Mutating a minibinder against a rosid Fe2OG dioxygenase domain-containing protein

A phenylalanine on a strand of the target, an Fe2OG dioxygenase domain-containing protein from rosids, met the starting binder in two ways: its backbone paired with a binder strand, and its ring lay against the binder's helix. All structures and binding outcomes here were computed, and none came from an assay.

Target sequence: MTRSLGLEDNCFSDLYGNMDIRFNLYPPCPRPDLVLGFKSHSDSSLITHVLQDKEVEGLQFLKGDEWFRAPIVPDALLIIVGDQVEILSNGAFKGAVHQVVIHPDKERISVAAFCYGESYKIEPFERLVDESRPRLYRKMENYGDIFMENYQKGRRTIEEAKIYV

Starting 81-residue minibinder: MTFELVPREDFDYEFEDEDGDRFRVEAVEVWRYYDEENGEEGYVFQVYAEADPDVLDPAELRLRAKEIRRFIRRNPRFPRQ

Folding the sequences together gives this model.
Amino acid sequence: MTRSLGLEDNCFSDLYGNMDIRFNLYPPCPRPDLVLGFKSHSDSSLITHVLQDKEVEGLQFLKGDEWFRAPIVPDALLIIVGDQVEILSNGAFKGAVHQVVIHPDKERISVAAFCYGESYKIEPFERLVDESRPRLYRKMENYGDIFMENYQKGRRTIEEAKIYV
Amino acid sequence: MTFELVPREDFDYEFEDEDGDRFRVEAVEVWRYYDEENGEEGYVFQVYAEADPDVLDPAELRLRAKEIRRFIRRNPRFPRQ
């Protein structure tokens, strides 16, 4: 990621010093078509590591207008790009929109490790902003604190960061 | 079949595992449904527990996840499926 953005290799070296780990349980539902286990969102993290259930799929990613299943790879951690990378990269990378569906007969448990930066303030890297690539995101403070309120209102948190042009 | 959102704070609680570690379980959304064909009531929910593990080792995380699931299921407010 760092080199594809033309940045110094150590820009993200402190990621693992500030991490929240959550264990998520989803019970089965006989009508999984009528409800989501977790509504569509992008994470407020820099990067999220996900250990999926050993057997039960449920995680899906939005690409274009279609939802794609995340296949289970045994004992692998799936990497999800969060909103803070979108802001830092001035939109060169997008926070990955994902959702969780429920299995009709089986419960699902997953583990998410949310990696947050040490910085209280998040804004685009200065070298990614110039005449041909204007600043697309405002400087944000407390970005990790506003997810749940936006989630409950059906809004993506990143919309608070975008500069409307 | 109909779904109704129930207050999520009714499902929040704390527990202590066998090693003395404390966990807070929080519900994200809890939906109650009534299956009219079978005359049964059910729940759809997502809950999470925050933990402070030292490492992102898949084998250790899976063992911890099984333990946390067991404690979540002990809460009488989370019906068995």

That phenylalanine was target F23. The binder's fourth strand ran along target I21 to L25, its helix covered target F23, L51, I109 and V111, and its first and third strands reached the target loop around V35. Each variant was made from the template, meaning the best design so far, and compared with it.

1. Y48L, R62A and R73E were made together. Binder Y48, on the fourth strand, had hydrogen-bonded to target R22, while helix residues R62 and R73 had formed salt bridges with target D75 and E107, respectively. Per the model, the trio probably lowered affinity sharply, and it was dropped. No reliable binding mode emerged. Lost polar contacts or repulsion from target E107 may have contributed, but no single mutation could be blamed.

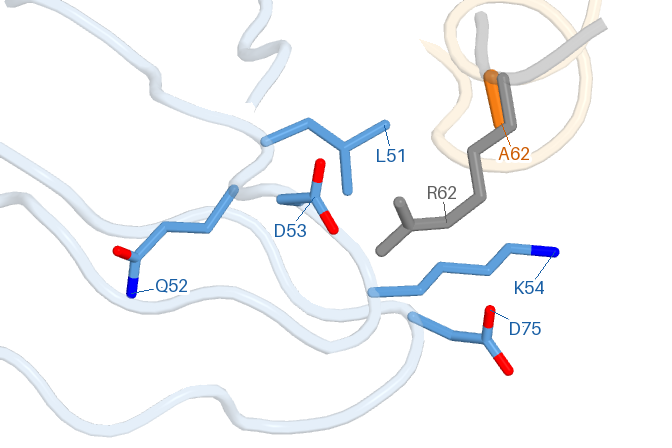
Binder R62A, with the old side chain in gray, the new one in orange, and target L51, Q52, D53, K54 and D75 in blue. Only one of the repeated predictions is pictured each time, with dashes for its possible hydrogen bonds; the text follows the consensus of the predictions, so the two can differ.

2. W31M and Y33V replaced third-strand aromatics that had touched target V35 and P30, and V47I altered a fourth-strand residue paired with target L25. With these mutations, the binder's predicted hold loosened, so the template stayed. Binder M31 and V33 found no lasting partners, I47 only grazed the target, and A49 lost its backbone bond to target F23. Reduced aromatic packing and disturbed strand pairing were both plausible causes.

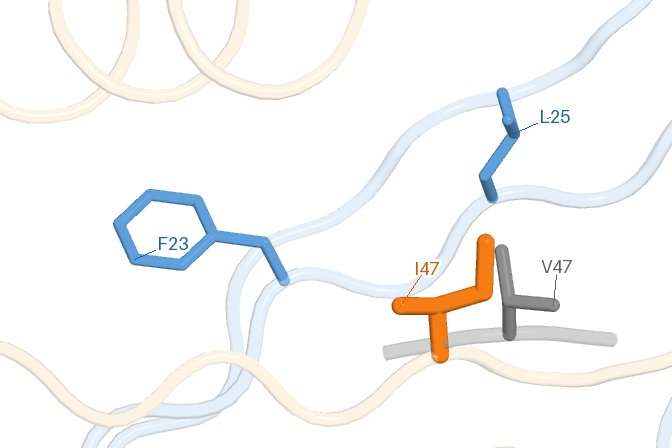
Binder V47I beside target F23 and L25.

3. L61Y enlarged a helix residue that had rested on target L51 and V111. The variant's modelled engagement with the target likely faded, and it was set aside. The tyrosine kept target V111 and reached I21 and F23, but left L51. A bulky ring with a polar tip presumably fitted this hydrophobic patch less well than leucine.

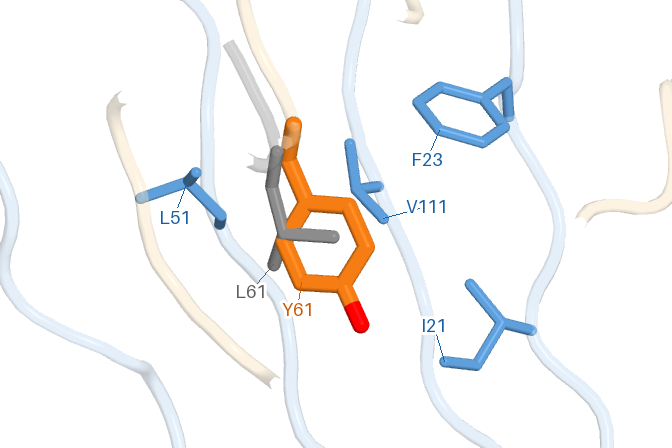
Binder L61Y among target I21, F23, L51 and V111.

4. L61E put an acid in place of the same leucine, over target L51 and V111. The predicted interaction suffered badly, and leucine was retained. The binder could no longer be placed with confidence, probably because burying a carboxylate among nonpolar side chains strips away its water without offering a partner.

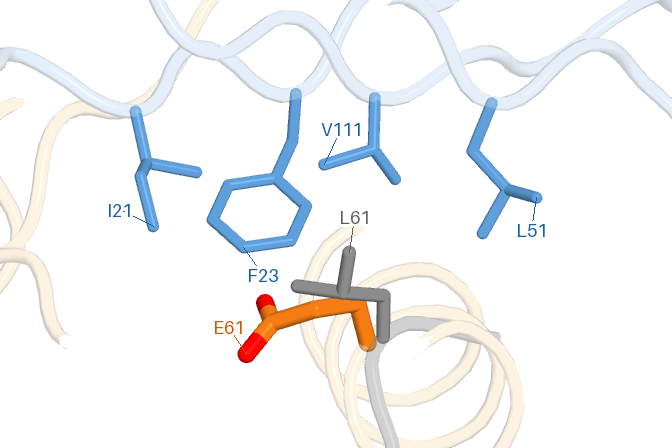
Binder L61E with target I21, F23, L51 and V111.

5. A49G changed a strand residue paired with target F23, while R62Q and R69G removed helix arginines that had bridged to target D75 and E107. Computed affinity roughly matched that of the template, which was kept. The binder shifted: G49 paired with target I21, Q62 still lay against target L51 and K54, and G69 only brushed target I109. Either the two salt bridges mattered little or the new placement made up for them.

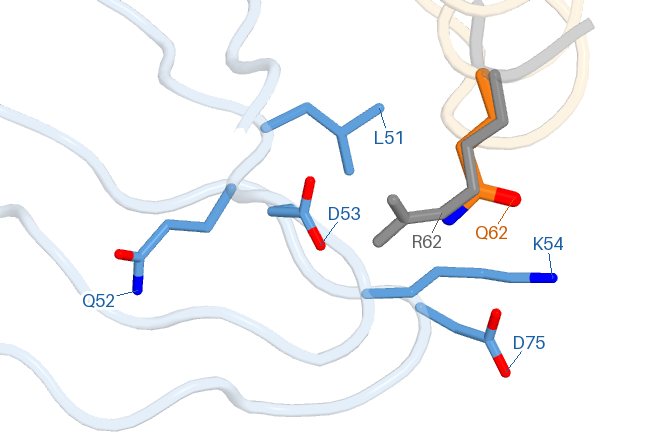
Binder R62Q near target L51, Q52, K54 and D75.

6. L56V shortened a residue in the loop before the helix, where leucine had contacted target M19, H49 and A113. The prediction was that this might make the binder less potent, and it was not adopted. Valine hardly reached target M19 and I21, and binder L61 came away from target L51. The position seemed to need leucine's reach.

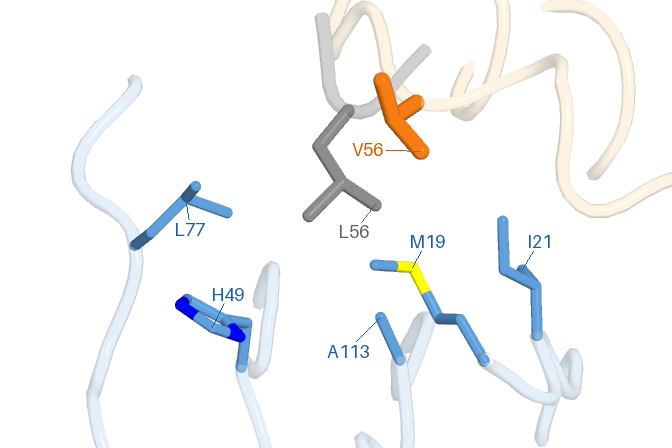
Binder L56V with target M19, I21, H49 and A113.

7. A49V enlarged the strand residue paired with target F23, and R62Y replaced the helix arginine that had engaged target L51, Q52, K54 and D75. Per the model, the pair probably lowered affinity, leaving the template in place. Binder V49 kept its backbone bond and added packing on target F23, while Y62 spread over target L51, D53, K54, I109 and V111. Binder L56 lost target H49, but the contacts did not clearly explain the decline.

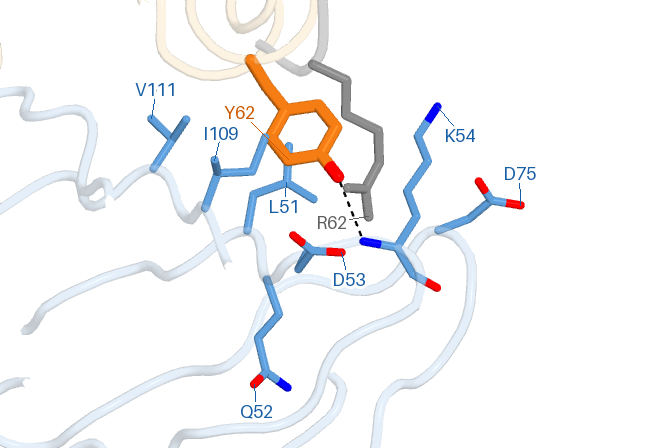
Binder R62Y among target L51, D53, K54, I109 and V111.

8. P58V replaced a proline near the start of the helix that had sat against target L51 and D75. With P58V, the predicted hold tightened, and this variant became the template. Valine kept both partners and added target L77. The binder also shifted, bringing its W31 onto target M148 and breaking the salt bridge from its E29 to target K39. Fuller hydrophobic packing may have explained the gain, directly or through that shift.

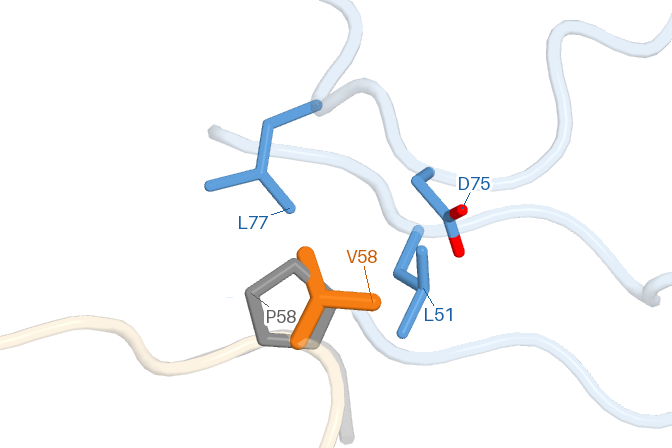
Binder P58V beside target L51, D75 and L77.

9. M1P, E40V and R73H came next. In the template, N-terminal M1 had touched target V35 and L36, fourth-strand E40 had leaned on target R31, and helix residue R73 had bridged to target E107. Modelled engagement likely intensified, and all three were carried forward. Binder P1 kept target V35, V40 stayed on target R31, and H73 hydrogen-bonded to target E107. Binder R69 also gained a salt bridge to target D53. Which mutation helped could not be separated.

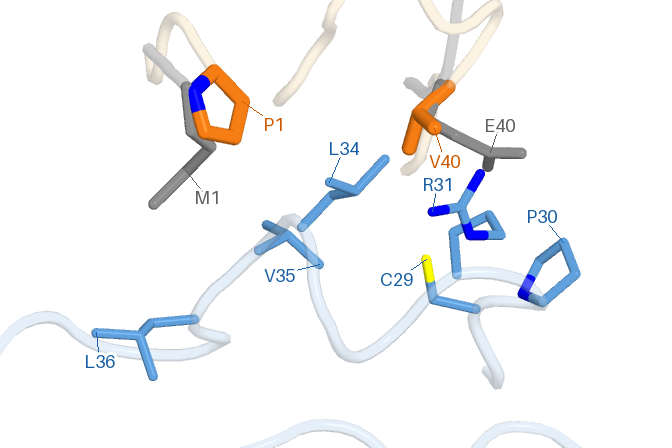
Binder E40V and M1P with target R31, L34, V35 and L36.

10. Y48E exchanged the fourth-strand tyrosine lying against target R22 for an acid. The computed interaction suffered severely, and tyrosine stayed. Glutamate did form a salt bridge with target R22, but it also sat near the negative charge of target D20, and binder P1 and Y33 lost target V35. Repulsion and the missing ring probably outweighed the new ion pair. The earlier decline of the variant containing Y48L was also consistent with a role for the ring.

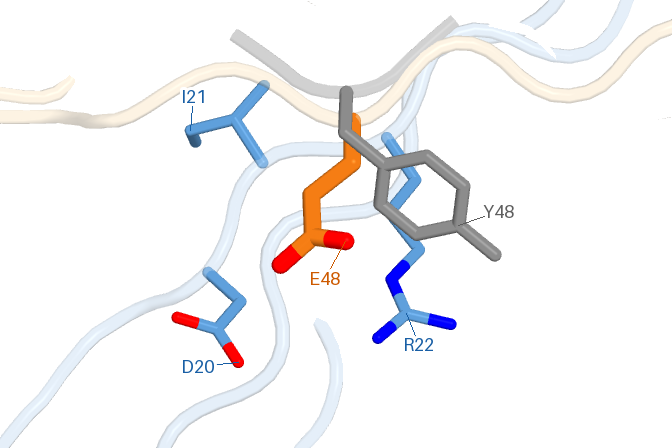
Binder Y48E near target D20, I21 and R22.

11. Q46H changed a strand residue touching target R22, and R69P replaced the helix arginine bridging to target D53 and E107. Predicted affinity was about level with the template, so neither was kept. Binder H46 contacted target R22, N24 and F38, and P69 settled on target L25 and I109. Proline usually strains a helix, so the added packing may have offset some cost.

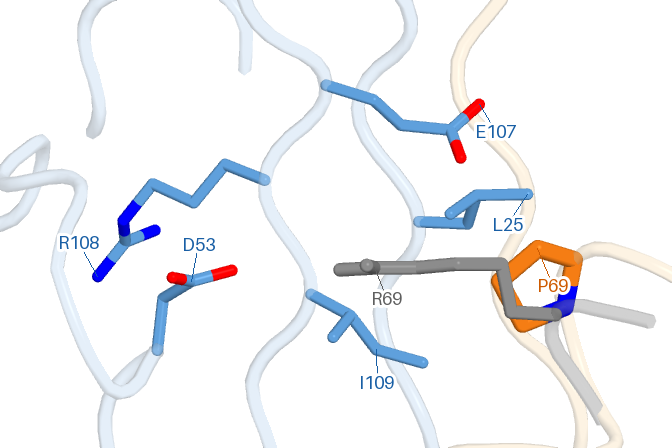
Binder R69P with target L25, D53, E107 and I109.

12. R69K alone preserved the positive charge at the helix position facing target D53, E107 and I109. It was predicted to leave the binder about equally potent, and arginine remained. Lysine lay on target L25 and I109 and made neither salt bridge, suggesting that those bridges added little net binding, as is common for ion pairs near solvent.

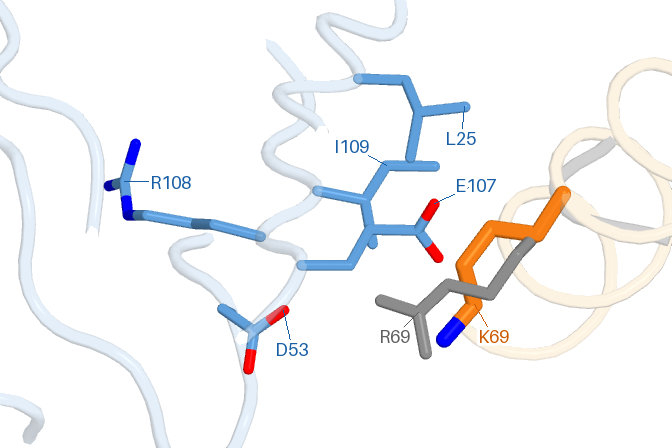
Binder R69K beside target L25, D53, E107 and I109.

13. A51L enlarged a residue at the end of the fourth strand that had contacted target M19 and I21, and P53A replaced a loop proline that had skimmed target M19. Per the model, the pair probably did not alter affinity, and the template stood. The new leucine touched only target I21, and binder A53 had no stable partner. This edge of the interface seemed tolerant.

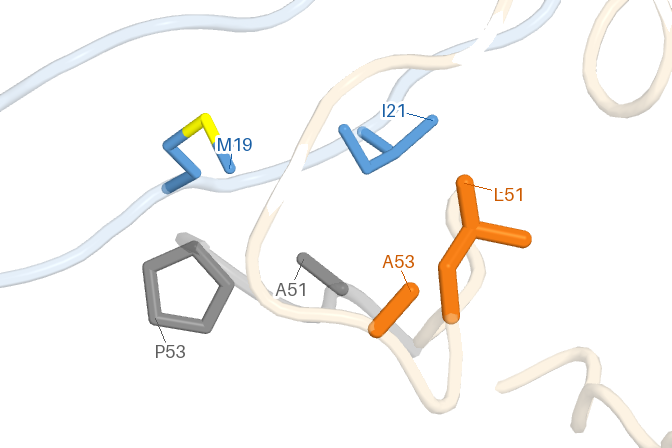
Binder A51L and P53A near target M19 and I21.

14. F3Y added a hydroxyl to a first-strand ring that had grazed target L36 and G37, and R64F replaced a helix arginine resting on target F23. With both, the modelled hold tightened, giving a new template. Binder Y3 hydrogen-bonded to the backbone of target L36 and lay against K39, while binder F64 met target F23. The new hydrogen bond, the contact between aromatic rings, or both could have been responsible.

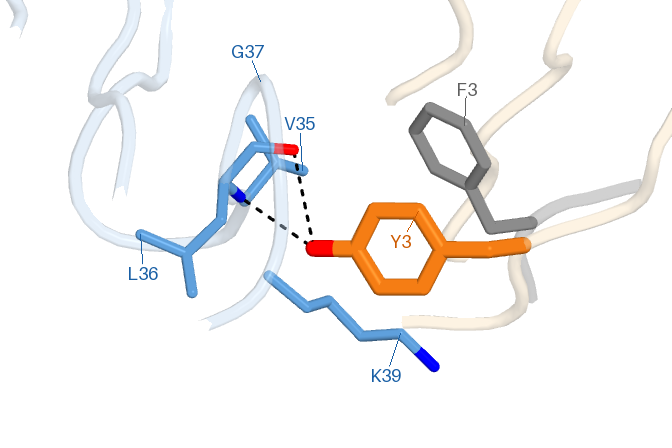
Binder F3Y with target V35, L36, G37 and K39.

15. D54N neutralized a loop residue in marginal contact with target M19, and R62H replaced the helix arginine touching target L51, K54 and the Q52 backbone. Predicted engagement likely remained steady, and neither was adopted. Binder N54 made no persistent contact, and H62 kept the packing without the hydrogen bond. As with glutamine earlier, covering target L51 and K54 appeared to do most of arginine's job.

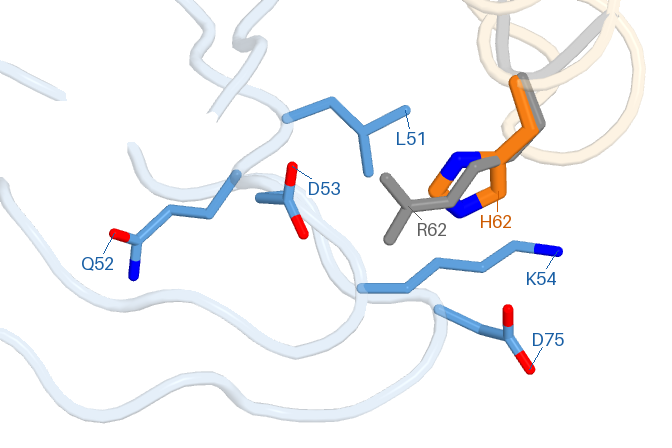
Binder R62H beside target L51, Q52, K54 and D75.

16. Q46N shortened the fourth-strand amide that had leaned on target R22. The computed interaction was essentially unaffected, and glutamine stayed. Asparagine reached the same arginine, so the extra methylene apparently contributed little.

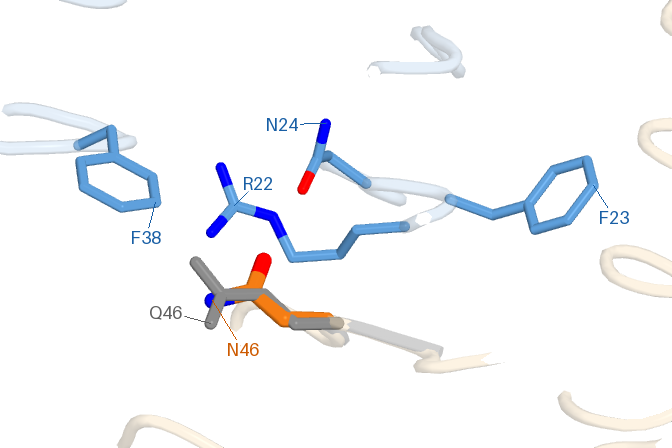
Binder Q46N with target R22, F23, N24 and F38.

17. Y33M replaced a third-strand ring nestled against target C29, V35 and I102, and R69H changed the helix arginine facing target D53, E107 and I109. Predicted affinity fell far below that of the template, which was retained. Binder M33 kept only target V35, H69 touched target F23 and hydrogen-bonded to E107, and binder V58 lost target L51. Since position 69 had tolerated other residues, the lost tyrosine was the likelier cause, although it was not tested alone.

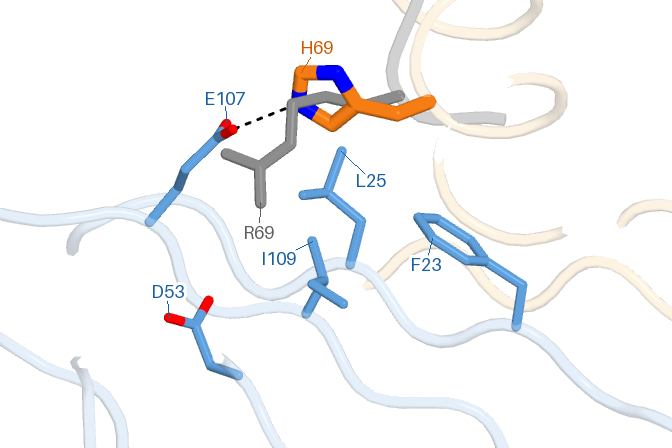
Binder R69H among target F23, D53, E107 and I109.

18. Y3D replaced the first-strand tyrosine bonded to the backbone of target L36, and I72E replaced a helix isoleucine lying on target L25. The model suggested that the pair might render the binder far less potent, and it was discarded. Binder D3 gained a salt bridge to target K39 but lost the backbone bond, and E72 scarcely reached target L25. Losing the ring and placing a charge by a hydrophobic side chain could each have been costly.

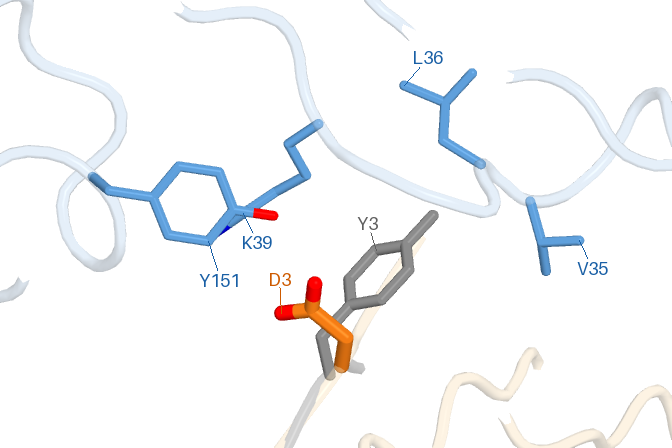
Binder Y3D near target V35, L36, K39 and Y151.

The best design overall was variant 14, carrying M1P, F3Y, E40V, P58V, R64F and R73H. It was predicted to bind far better than the starting design, and its interface was modelled with confidence.

Final sequence: PTYELVPREDFDYEFEDEDGDRFRVEAVEVWRYYDEENGVEGYVFQVYAEADPDVLDVAELRLFAKEIRRFIHRNPRFPRQ

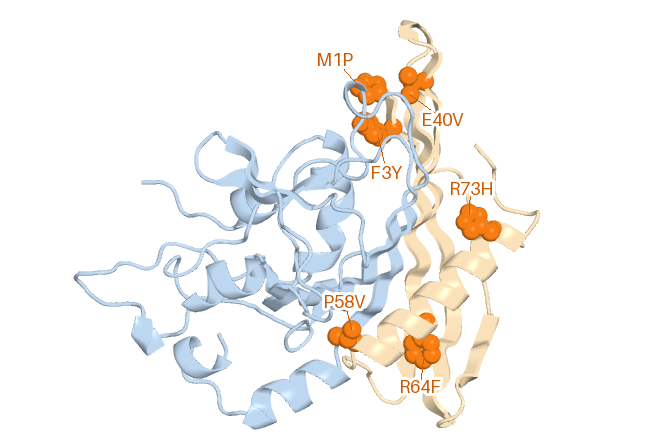
The whole final complex, with the target in pale blue, the binder in pale orange, and side chains that differ from the start as orange spheres.

The predictions favored a binder that paired its strand residues 45, 47 and 49 with the backbone of target L25, F23 and I21, and covered the neighboring surface with well-fitted hydrophobic side chains. Single mutations supported leucine at binder 56 against target M19 and H49, valine at 58 against target L51 and L77, and leucine at 61 against target L51. Binder F64, A65, I68 and I72 completed that face over target F23, L25 and I109.

Aromatics were favored around this core: binder Y48 on target R22, Y33 on target C29, V35 and I102, Y3 at the backbone of target L36, and W31 on target M148 and Y151. Of these, only position 48 was tested alone. Binder positions 46, 51, 53, 54, 62 and 69 accepted at least some substitutions with little predicted change.

The predictions argued against acids facing the hydrophobic patch, a shorter side chain at binder 56, tyrosine at 61, and trading an aromatic ring for a salt bridge. Overall, they favored close nonpolar fit and intact strand pairing over added ion pairs.